# Editing a minibinder against bacterial GreA

The starting design is a 69-residue minibinder with three helices, modelled against the bacterial transcription elongation factor GreA.

Target sequence: MNGHKKIQVTKEGLDSIKDELDILIEVKRPKVVERLSNARTQGDLAENSDYHNAKDELEFLDGRIAELEDVLKNSEVLSQGSNGGGISVGTKVTLKTNGQKHIFHIVGEWEADPIQKKISHTSPLGHALIGKRVGEKVEVEAPVGKVIYEILSIE

Starting binder: RRRSFRELLRELERQFRERYSDEVLDYLYFGPPDEDESGEARRERERLRDFWMRRFVQRQLDEQEEAEQ

The two are predicted to dock like this:
């Protein structure tokens, strides 16, 4: 019941977070704990670096686990409602600018992922795309100035 | 010998920032800060940036582990 803003995620994003959390808890954390235990059995003559590295890695991992648990606790699944066939959260879009095609997935704010080309619906580009349809053009303020994108396809 | 875990984290964080400049991140992922942004909104945006960076770092750690297998 805390917070004025729930974390908005897609169903797929929520499931992905749950899967990642399971791997961290069930697979990765036990391995790091084992390394920490092994470093302790080497006594004071063992390199303190092995112990400290395992301890630091466990701290990083527990921080990740806490973050994912917090997201799950405070998230709500975005509606799957459509804007009459327009772009919405959960939509995969193909855009054209300067003769190049770019494929993006429109996602919730905490689902954004640069590597996977997942852009938030709250970003300048994502926001401009919401509700648009194939064939429309959007003008967005980018670092290099205004850029015009044409919507080639929506999936 | 290998770098410490903290040095590895810092290197991976640097790689993230080199690949995704703050301008690109704001354009595609966070949005620019509002001039009237509250302190809470600023801290929330910083939490989101940290979350994305840690996710990138975790994926790079996983890829290195797989390559070593």
């Amino acid at each position: 019941m805390n917070g004025h803003k729930k974390i908005q995620v897609t169903k797929e994003g929520l499931d992905s977070i749950k899967d990642e959390l399971d791997i961290l808890i069930e697979v990765k954390r036990p391995k790091v704990v084992e390394r920490l235990s092994n470093a302790r059995t080497q006594g004071d003559l063992a390199e303190n670096s092995d112990y400290h590295n395992a301890k630091d890695e466990l701290e990083f991992l527990d921080g990740r686990i806490a973050e994912l648990e917090d997201v799950l606790k405070n998230s709500e699944v975005l509606s799957q409602g459509s804007n009459g066939g327009g772009i919405s959260v959960g939509t995969k879009v193909t855009l054209k600018t300067n003769g190049q095609k770019h494929i993006f997935h429109i996602v919730g704010e905490w689902e954004a992922d640069p590597i996977q080309k997942k852009i938030s619906h709250t970003s300048p580009l994502g926001h401009a795309l919401i509700g648009k349809r194939v064939g429309e053009k959007v003008e967005v303020e980018a670092p290099v100035g205004k850029v015009i994108y044409e919507i080639l396809s929506i999936e | 010998r290998r770098r410490s875990f903290r040095e590895l984290l810092r290197e991976l964080e640097r790689q993230f920032r080199e690949r995704y400049s703050d301008e690109v991140l704001d354009y595609l992922y966070f949005g620019p800060p509002d001039e009237d942004e509250s302190g809470e909104a600023r801290r929330e945006r910083e939490r989101l940036r940290d979350f994305w960076m840690r996710r990138f770092v975790q994926r790079q750690l996983d890829e290195q582990e797989e390559a070593e297998q």

The binder's first helix rests Phe5 and Leu9 against target Phe60. Its second helix lies along the target's loops near Pro114, Ser123 and Pro143. Its third sets Phe51 against target Leu68, Val71 and Trp110, with several salt bridges nearby.

All structures and changes in binding described here are computed, not measured. Each mutant is compared with the parent sequence, meaning the best design so far. Edits always refer to binder residues.

## Phe5→Gln + Phe51→Asp

Phe5 lies against target Asn53, Asp56, Glu57 and Phe60, while Phe51 covers target Glu67, Leu68, Val71 and Trp110. Predicted affinity decreases sharply, and the edits are discarded.

The mutant cannot be placed reliably on the target. Polar groups are probably poor substitutes for rings on these partly hydrophobic surfaces, though neither edit can be blamed individually.

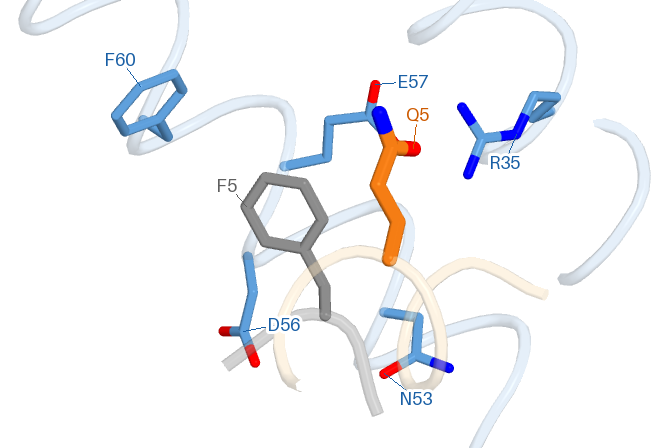
Phe5→Gln overlaid on the parent's pose near target Asn53 and Phe60, with the old side chain gray, the new one orange and target residues blue. Only one of the repeated predictions is pictured each time, with dashes for its possible hydrogen bonds; a bond that most other predictions lack is treated as absent in the text.

## Glu23→Val

Glu23, in the second helix, leans on target Pro143. Predicted binding is essentially unchanged, so the parent sequence stays.

Valine touches the same proline, suggesting that this contact needs no charge. Binder Tyr29 and Trp52 lose some contacts at no evident net cost.

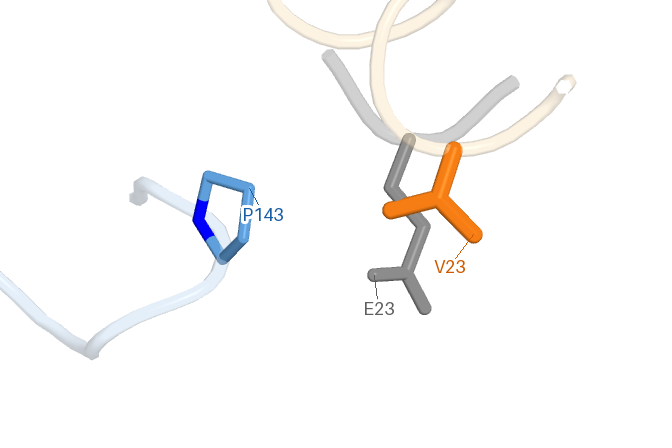
Glu23→Val beside target Pro143.

## Val24→Glu

Val24, also in the second helix, has no consistent partner on the target. The edit is predicted to be harmless but brings no gain, and it is not kept.

Glutamate only grazes target Pro143, which offers its charge nothing to pair with.

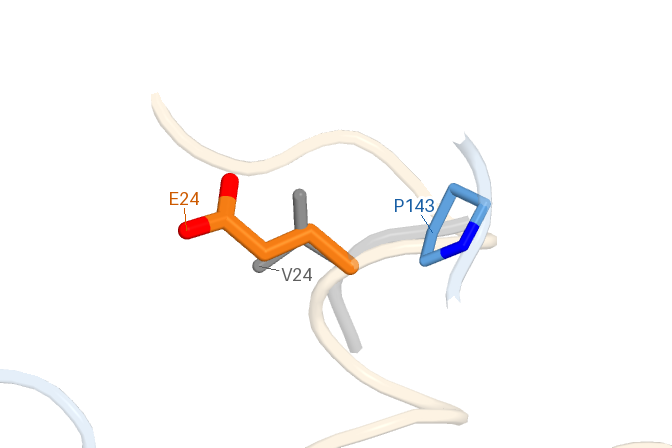
Val24→Glu near target Pro143.

## Arg55→Glu

Arg55, in the third helix, sits near another positive charge, target Arg64. The mutant underperforms by a wide margin in silico and is dropped.

Glutamate forms a salt bridge with Arg64, but it also approaches target Glu20. With target Glu111 and Asp113 nearby too, the surroundings probably favor a positive side chain. A charge has to suit all its neighbors together.

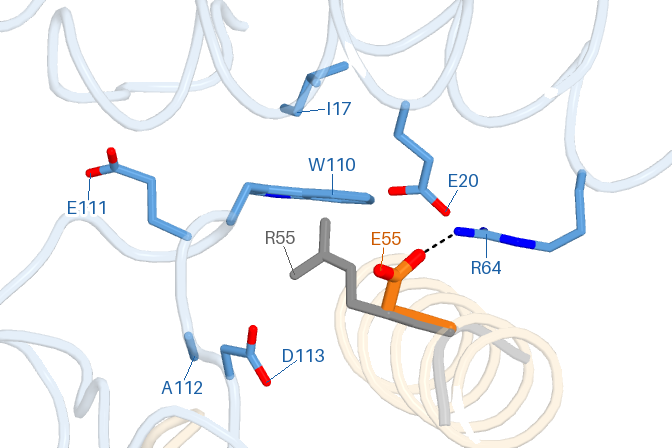
Arg55→Glu among target Glu20, Arg64, Glu111 and Asp113.

## Leu28→Lys

From the second helix, Leu28 contacts target Phe104 and makes a backbone hydrogen bond to target Ser123. Predicted affinity holds about level, and leucine stays.

Lysine loses Phe104 but keeps the hydrogen bond, and binder Tyr27 gains a backbone bond with target Leu125. These changes may offset each other.

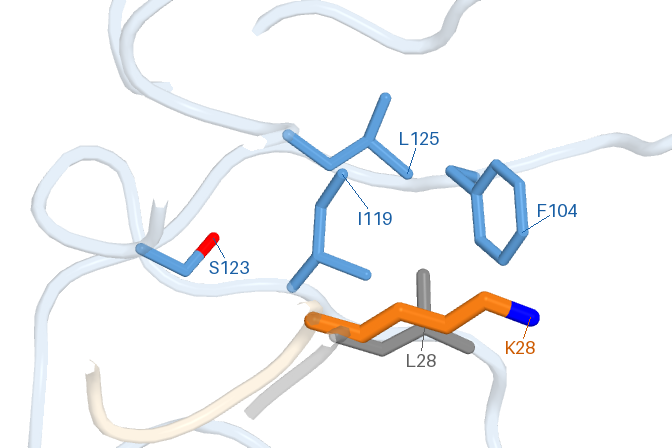
Leu28→Lys with target Phe104, Ser123 and Leu125.

## Arg54→Ala

Arg54, in the third helix, lies along target Phe60 and Arg64 and forms a salt bridge with target Glu67. The prediction hardly moves, and the parent sequence is retained.

Alanine still touches Phe60 and Arg64, and binder Gln58 now meets Arg64 too. The lost bridge may be worth little, as is common when water competes for the charges.

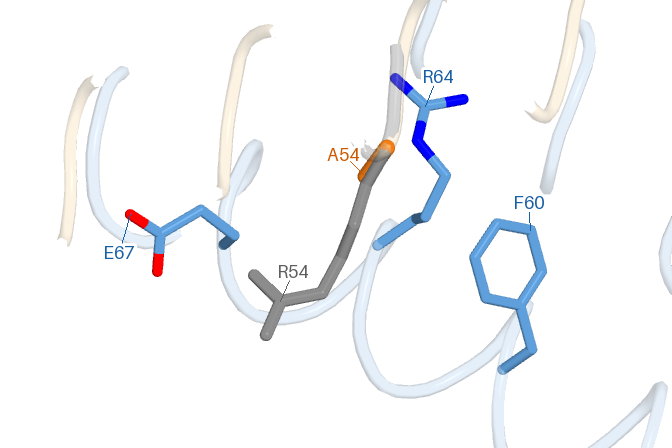
Arg54→Ala facing target Phe60, Arg64 and Glu67.

## Tyr27→Phe

Tyr27, in the second helix, spans the target from Val140 to Pro143 and hydrogen-bonds to target Tyr149. Predicted binding is about the same, so the edit is set aside.

Phenylalanine keeps the packing, adds target Pro124 and Leu125, and bonds to the Leu125 backbone through its own. The hydroxyl appears dispensable.

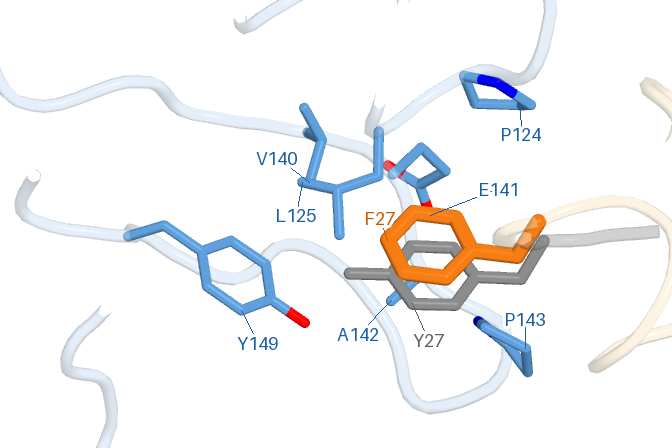
Tyr27→Phe among target Pro124, Leu125, Pro143 and Tyr149.

## Leu8→Arg + Trp52→Ile

Leu8, in the first helix, makes no lasting target contact. Trp52, in the third, rests on target Ala112 and Pro114 and hydrogen-bonds to the Ala112 backbone. The pair comes out ahead in the prediction and becomes the parent sequence.

Arg8 also has no regular partner, and Ile52 keeps only Pro114, so the contacts do not explain the gain. A smaller hydrophobe may fit the loop more easily, or arginine may suit the binder's surface. Neither edit is tested alone.

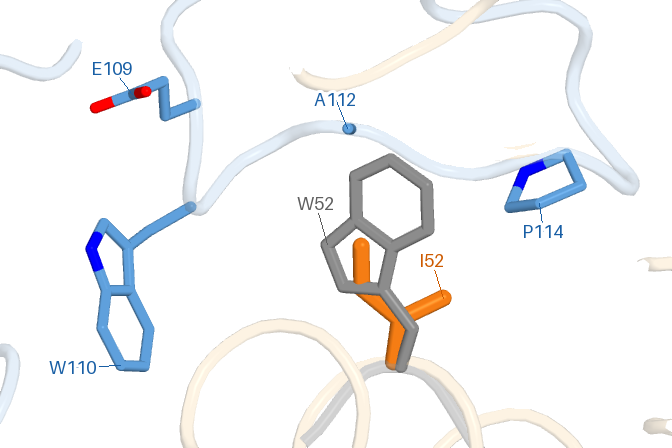
Trp52→Ile beside target Trp110, Ala112 and Pro114.

## Gly31→Asn

Gly31, in the loop after the second helix, skims target Thr122, Ser123 and Pro124. The mutant ties with the parent sequence in silico and is not adopted.

Asparagine merely brushes target Glu109 and Thr122. Binder Tyr27 and Leu28 pick up contacts with target Leu125, apparently without net benefit.

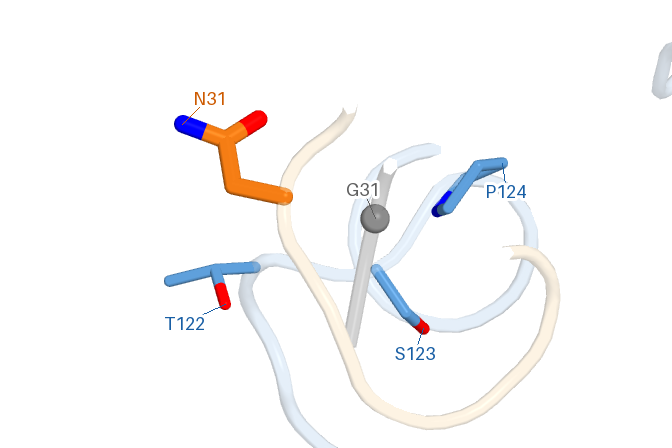
Gly31→Asn near target Thr122, Ser123 and Pro124.

## Glu23→Tyr

Glu23 still rests against target Pro143. An aromatic ring here leaves predicted affinity much as it was, and glutamate remains.

Tyrosine meets the same proline. Since acidic, branched and aromatic residues fare alike, this position seems to impose little preference.

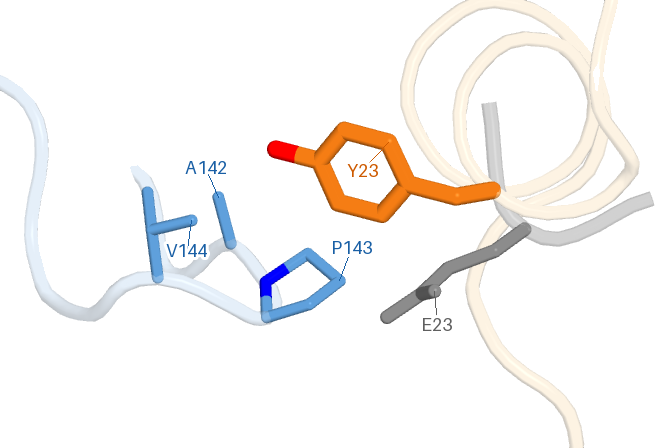
Glu23→Tyr alongside target Ala142, Pro143 and Val144.

## Phe5→Tyr

Phe5 contacts target Asn53, Asp56, Glu57 and Phe60, with a backbone hydrogen bond to Asn53. The edit is predicted to be neutral and is left behind.

Tyrosine keeps all of these except Phe60, while a few contacts elsewhere lapse. Retaining an aromatic ring may be enough here.

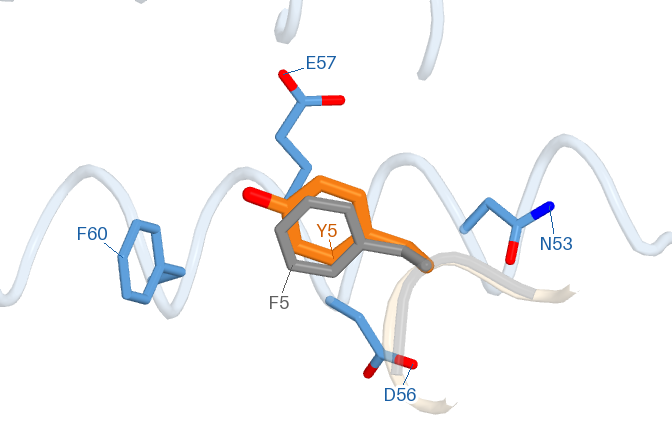
Phe5→Tyr with target Asn53, Asp56, Glu57 and Phe60.

## Arg55→Lys

In the current parent sequence, Arg55 lightly touches target Glu20, Arg64 and the stretch from Trp110 to Asp113. Predicted binding is effectively unchanged, and arginine stays.

Lysine hydrogen-bonds to the backbone of target Ala112, and binder Arg59 reaches target Ile115. Set beside the glutamate mutant, this suggests that charge matters more than exact shape at position 55.

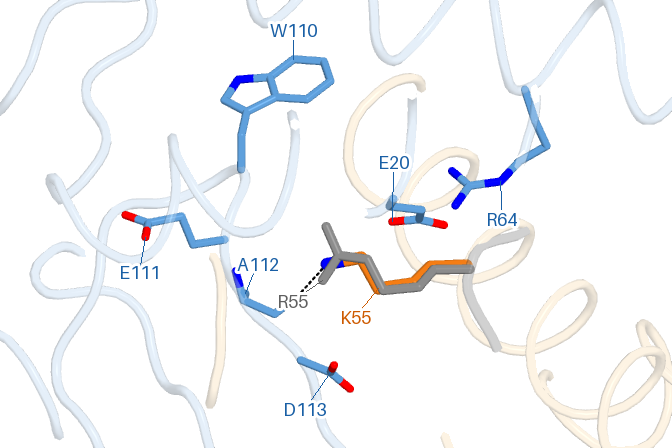
Arg55→Lys among target Glu20, Arg64, Ala112 and Asp113.

## Arg6→His

Arg6, in the first helix, lies against target Asp56 and forms a salt bridge with it. The mutant performs about as well in silico, leaving the parent sequence in place.

Histidine scarcely reaches Asp56, so this bridge, too, appears to contribute little.

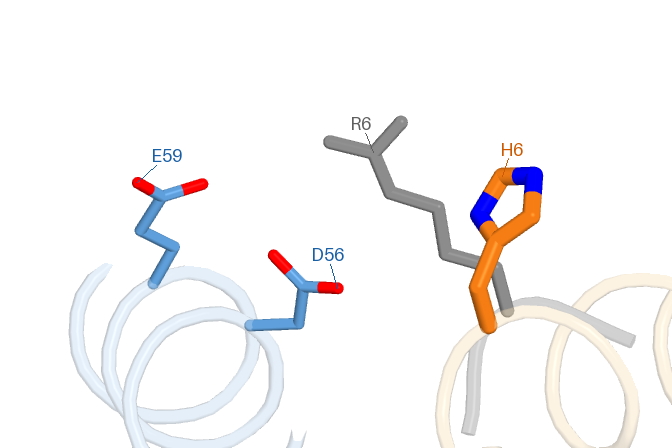
Arg6→His near target Asp56 and Glu59.

## Val57→Ile + Gln58→Met

In the third helix, Val57 touches target Phe60, while Gln58 sits loosely beside target Leu24, Lys28, Phe60, Leu61 and Arg64. Predicted affinity shows no clear change, and neither edit is kept.

Ile57 holds Phe60, and Met58 settles against Lys28, Phe60, Leu61 and Arg64 of the target. However, the binder's own Leu61 loses Phe60, so the packing may be redistributed more than improved.

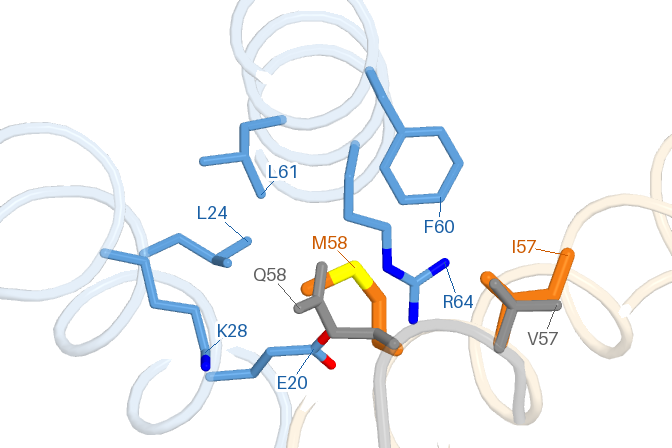
Val57→Ile + Gln58→Met facing target Lys28, Phe60, Leu61 and Arg64.

## Tyr27→Val + Leu61→Val

Tyr27 covers target Val140 through Pro143 and bonds to target Tyr149. Binder Leu61, in the third helix, touches target Phe60. Predicted binding is reduced, and the pair is rejected.

Val27 packs only against target Ala142 and adds a backbone bond with target Leu125. Val61 loses its contact, binder Leu48 leaves target Glu109, and binder Glu65 nears the like-charged target Glu57. Lost packing and repulsion could both contribute, but the effects of the two edits cannot be separated.

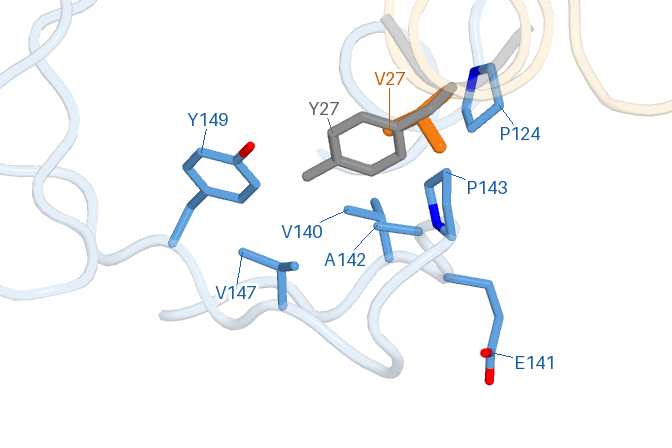
Tyr27→Val with target Val140, Ala142, Pro143 and Tyr149.

## Phe30→Leu

Phe30, at the end of the second helix, makes only glancing contact with target Glu109, Thr122 and Ser123. Predicted affinity increases, and this mutant becomes the parent sequence.

The backbone of Leu30 hydrogen-bonds to target Thr122 and Ser123, and that of binder Tyr29 to target Ser120. Meanwhile, binder Tyr27 loses much of its packing. Leucine probably helps indirectly, letting the main chain settle against the target loop.

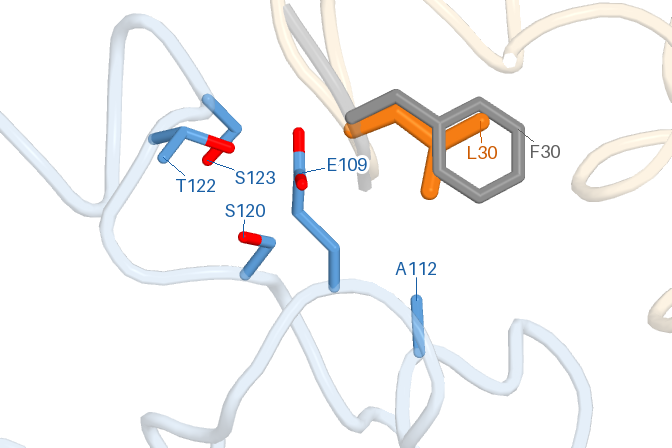
Phe30→Leu beside target Ser120, Thr122 and Ser123.

## Tyr29→Arg

Tyr29, in the second helix, lies on target Pro114 and Ile119, its backbone bonded to target Ser120. The mutant comes out behind in the prediction, so tyrosine stays.

Arginine keeps a bond to Ser120 but trades both hydrophobic partners for target Ala112. Binder Leu30 loses its bond with target Ser123, and binder Arg47 its bridge to target Asp70. The ring likely both covers a nonpolar patch and steadies the adjacent backbone.

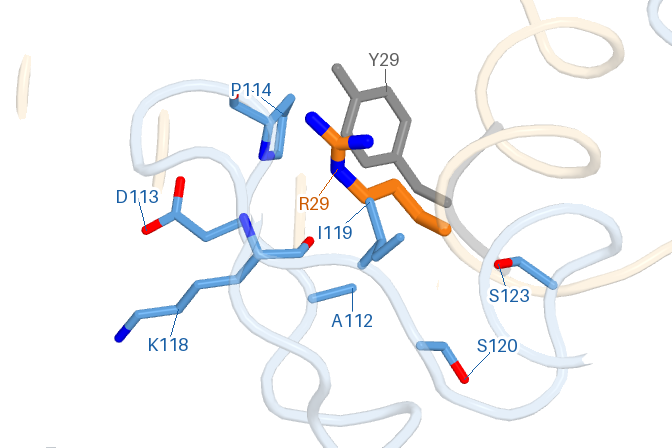
Tyr29→Arg among target Ala112, Pro114, Ile119 and Ser120.

## Tyr27→Ala

In this parent sequence, Tyr27 packs only against target Pro143. The mutant outperforms it in silico, and the edit is carried forward.

Alanine preserves that contact. Binder Arg45 gains a salt bridge with target Glu109, Arg54 meets target Phe60, and Arg55 bonds to the backbone of target Trp110, while a few other contacts disappear. Removing an underused ring may let the third helix seat better. The earlier valine edit came with a second change and a different parent, so its result need not mean that this position requires bulk.

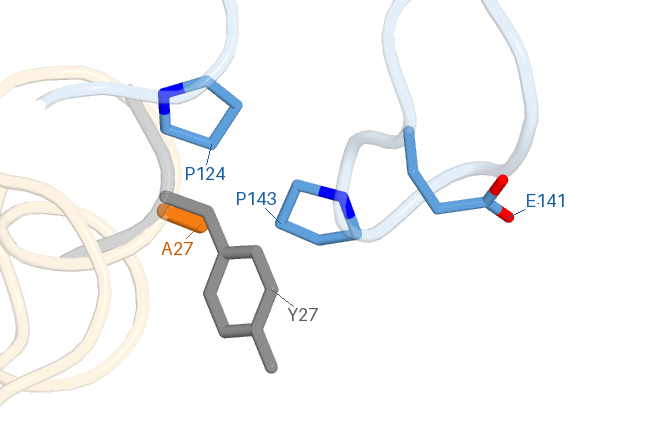
Tyr27→Ala near target Pro124, Glu141 and Pro143.

## Leu8→Arg + Tyr27→Ala + Phe30→Leu + Trp52→Ile

The best design carries these four edits. Its predicted binding is greatly improved over the start, and its interface is modelled with confidence.

Final binder: RRRSFRERLRELERQFRERYSDEVLDALYLGPPDEDESGEARRERERLRDFIMRRFVQRQLDEQEEAEQ

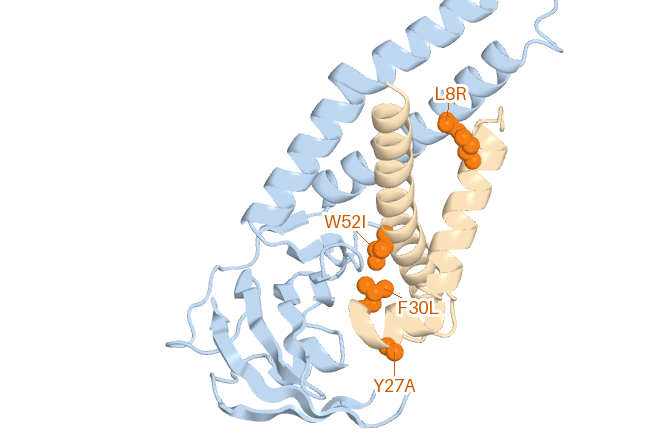
The final complex, with the target pale blue, the binder pale orange and side chains that differ from the start as orange spheres.

## What GreA wants from a binder

The predictions favor hydrophobic cover on three target patches. Binder Phe5, Leu9, Val57 and Leu61 gather around target Phe60. Binder Leu48 and Phe51 meet target Trp110, with Phe51 extending to target Leu68 and Val71. Binder Tyr20, Tyr29, Ile52 and Phe56 cover the loop containing target Pro114 and Ile115. Aromatic rings look safest at binder positions 5, 29 and 51, though those at 5 and 51 are only removed together.

In the binder's second helix, the predictions favor leucine at 30, backbone hydrogen bonds to target Ser120 and Thr122 and, in that setting, a small alanine at 27. Isoleucine at 52 is supported only alongside arginine at 8. Position 55 suits a positive side chain, and in the final model its arginine pairs with target Asp113. Binder positions 6, 23, 24, 28, 31 and 54 tolerate the substitutions tried.

The predictions argue against an acid at 55, arginine at 29, polar replacements at both 5 and 51, and valines at both 27 and 61. They also give little reason to chase extra contacts for their own sake, since every mutant with improved predicted binding includes the replacement of a large aromatic side chain by a smaller hydrophobic one.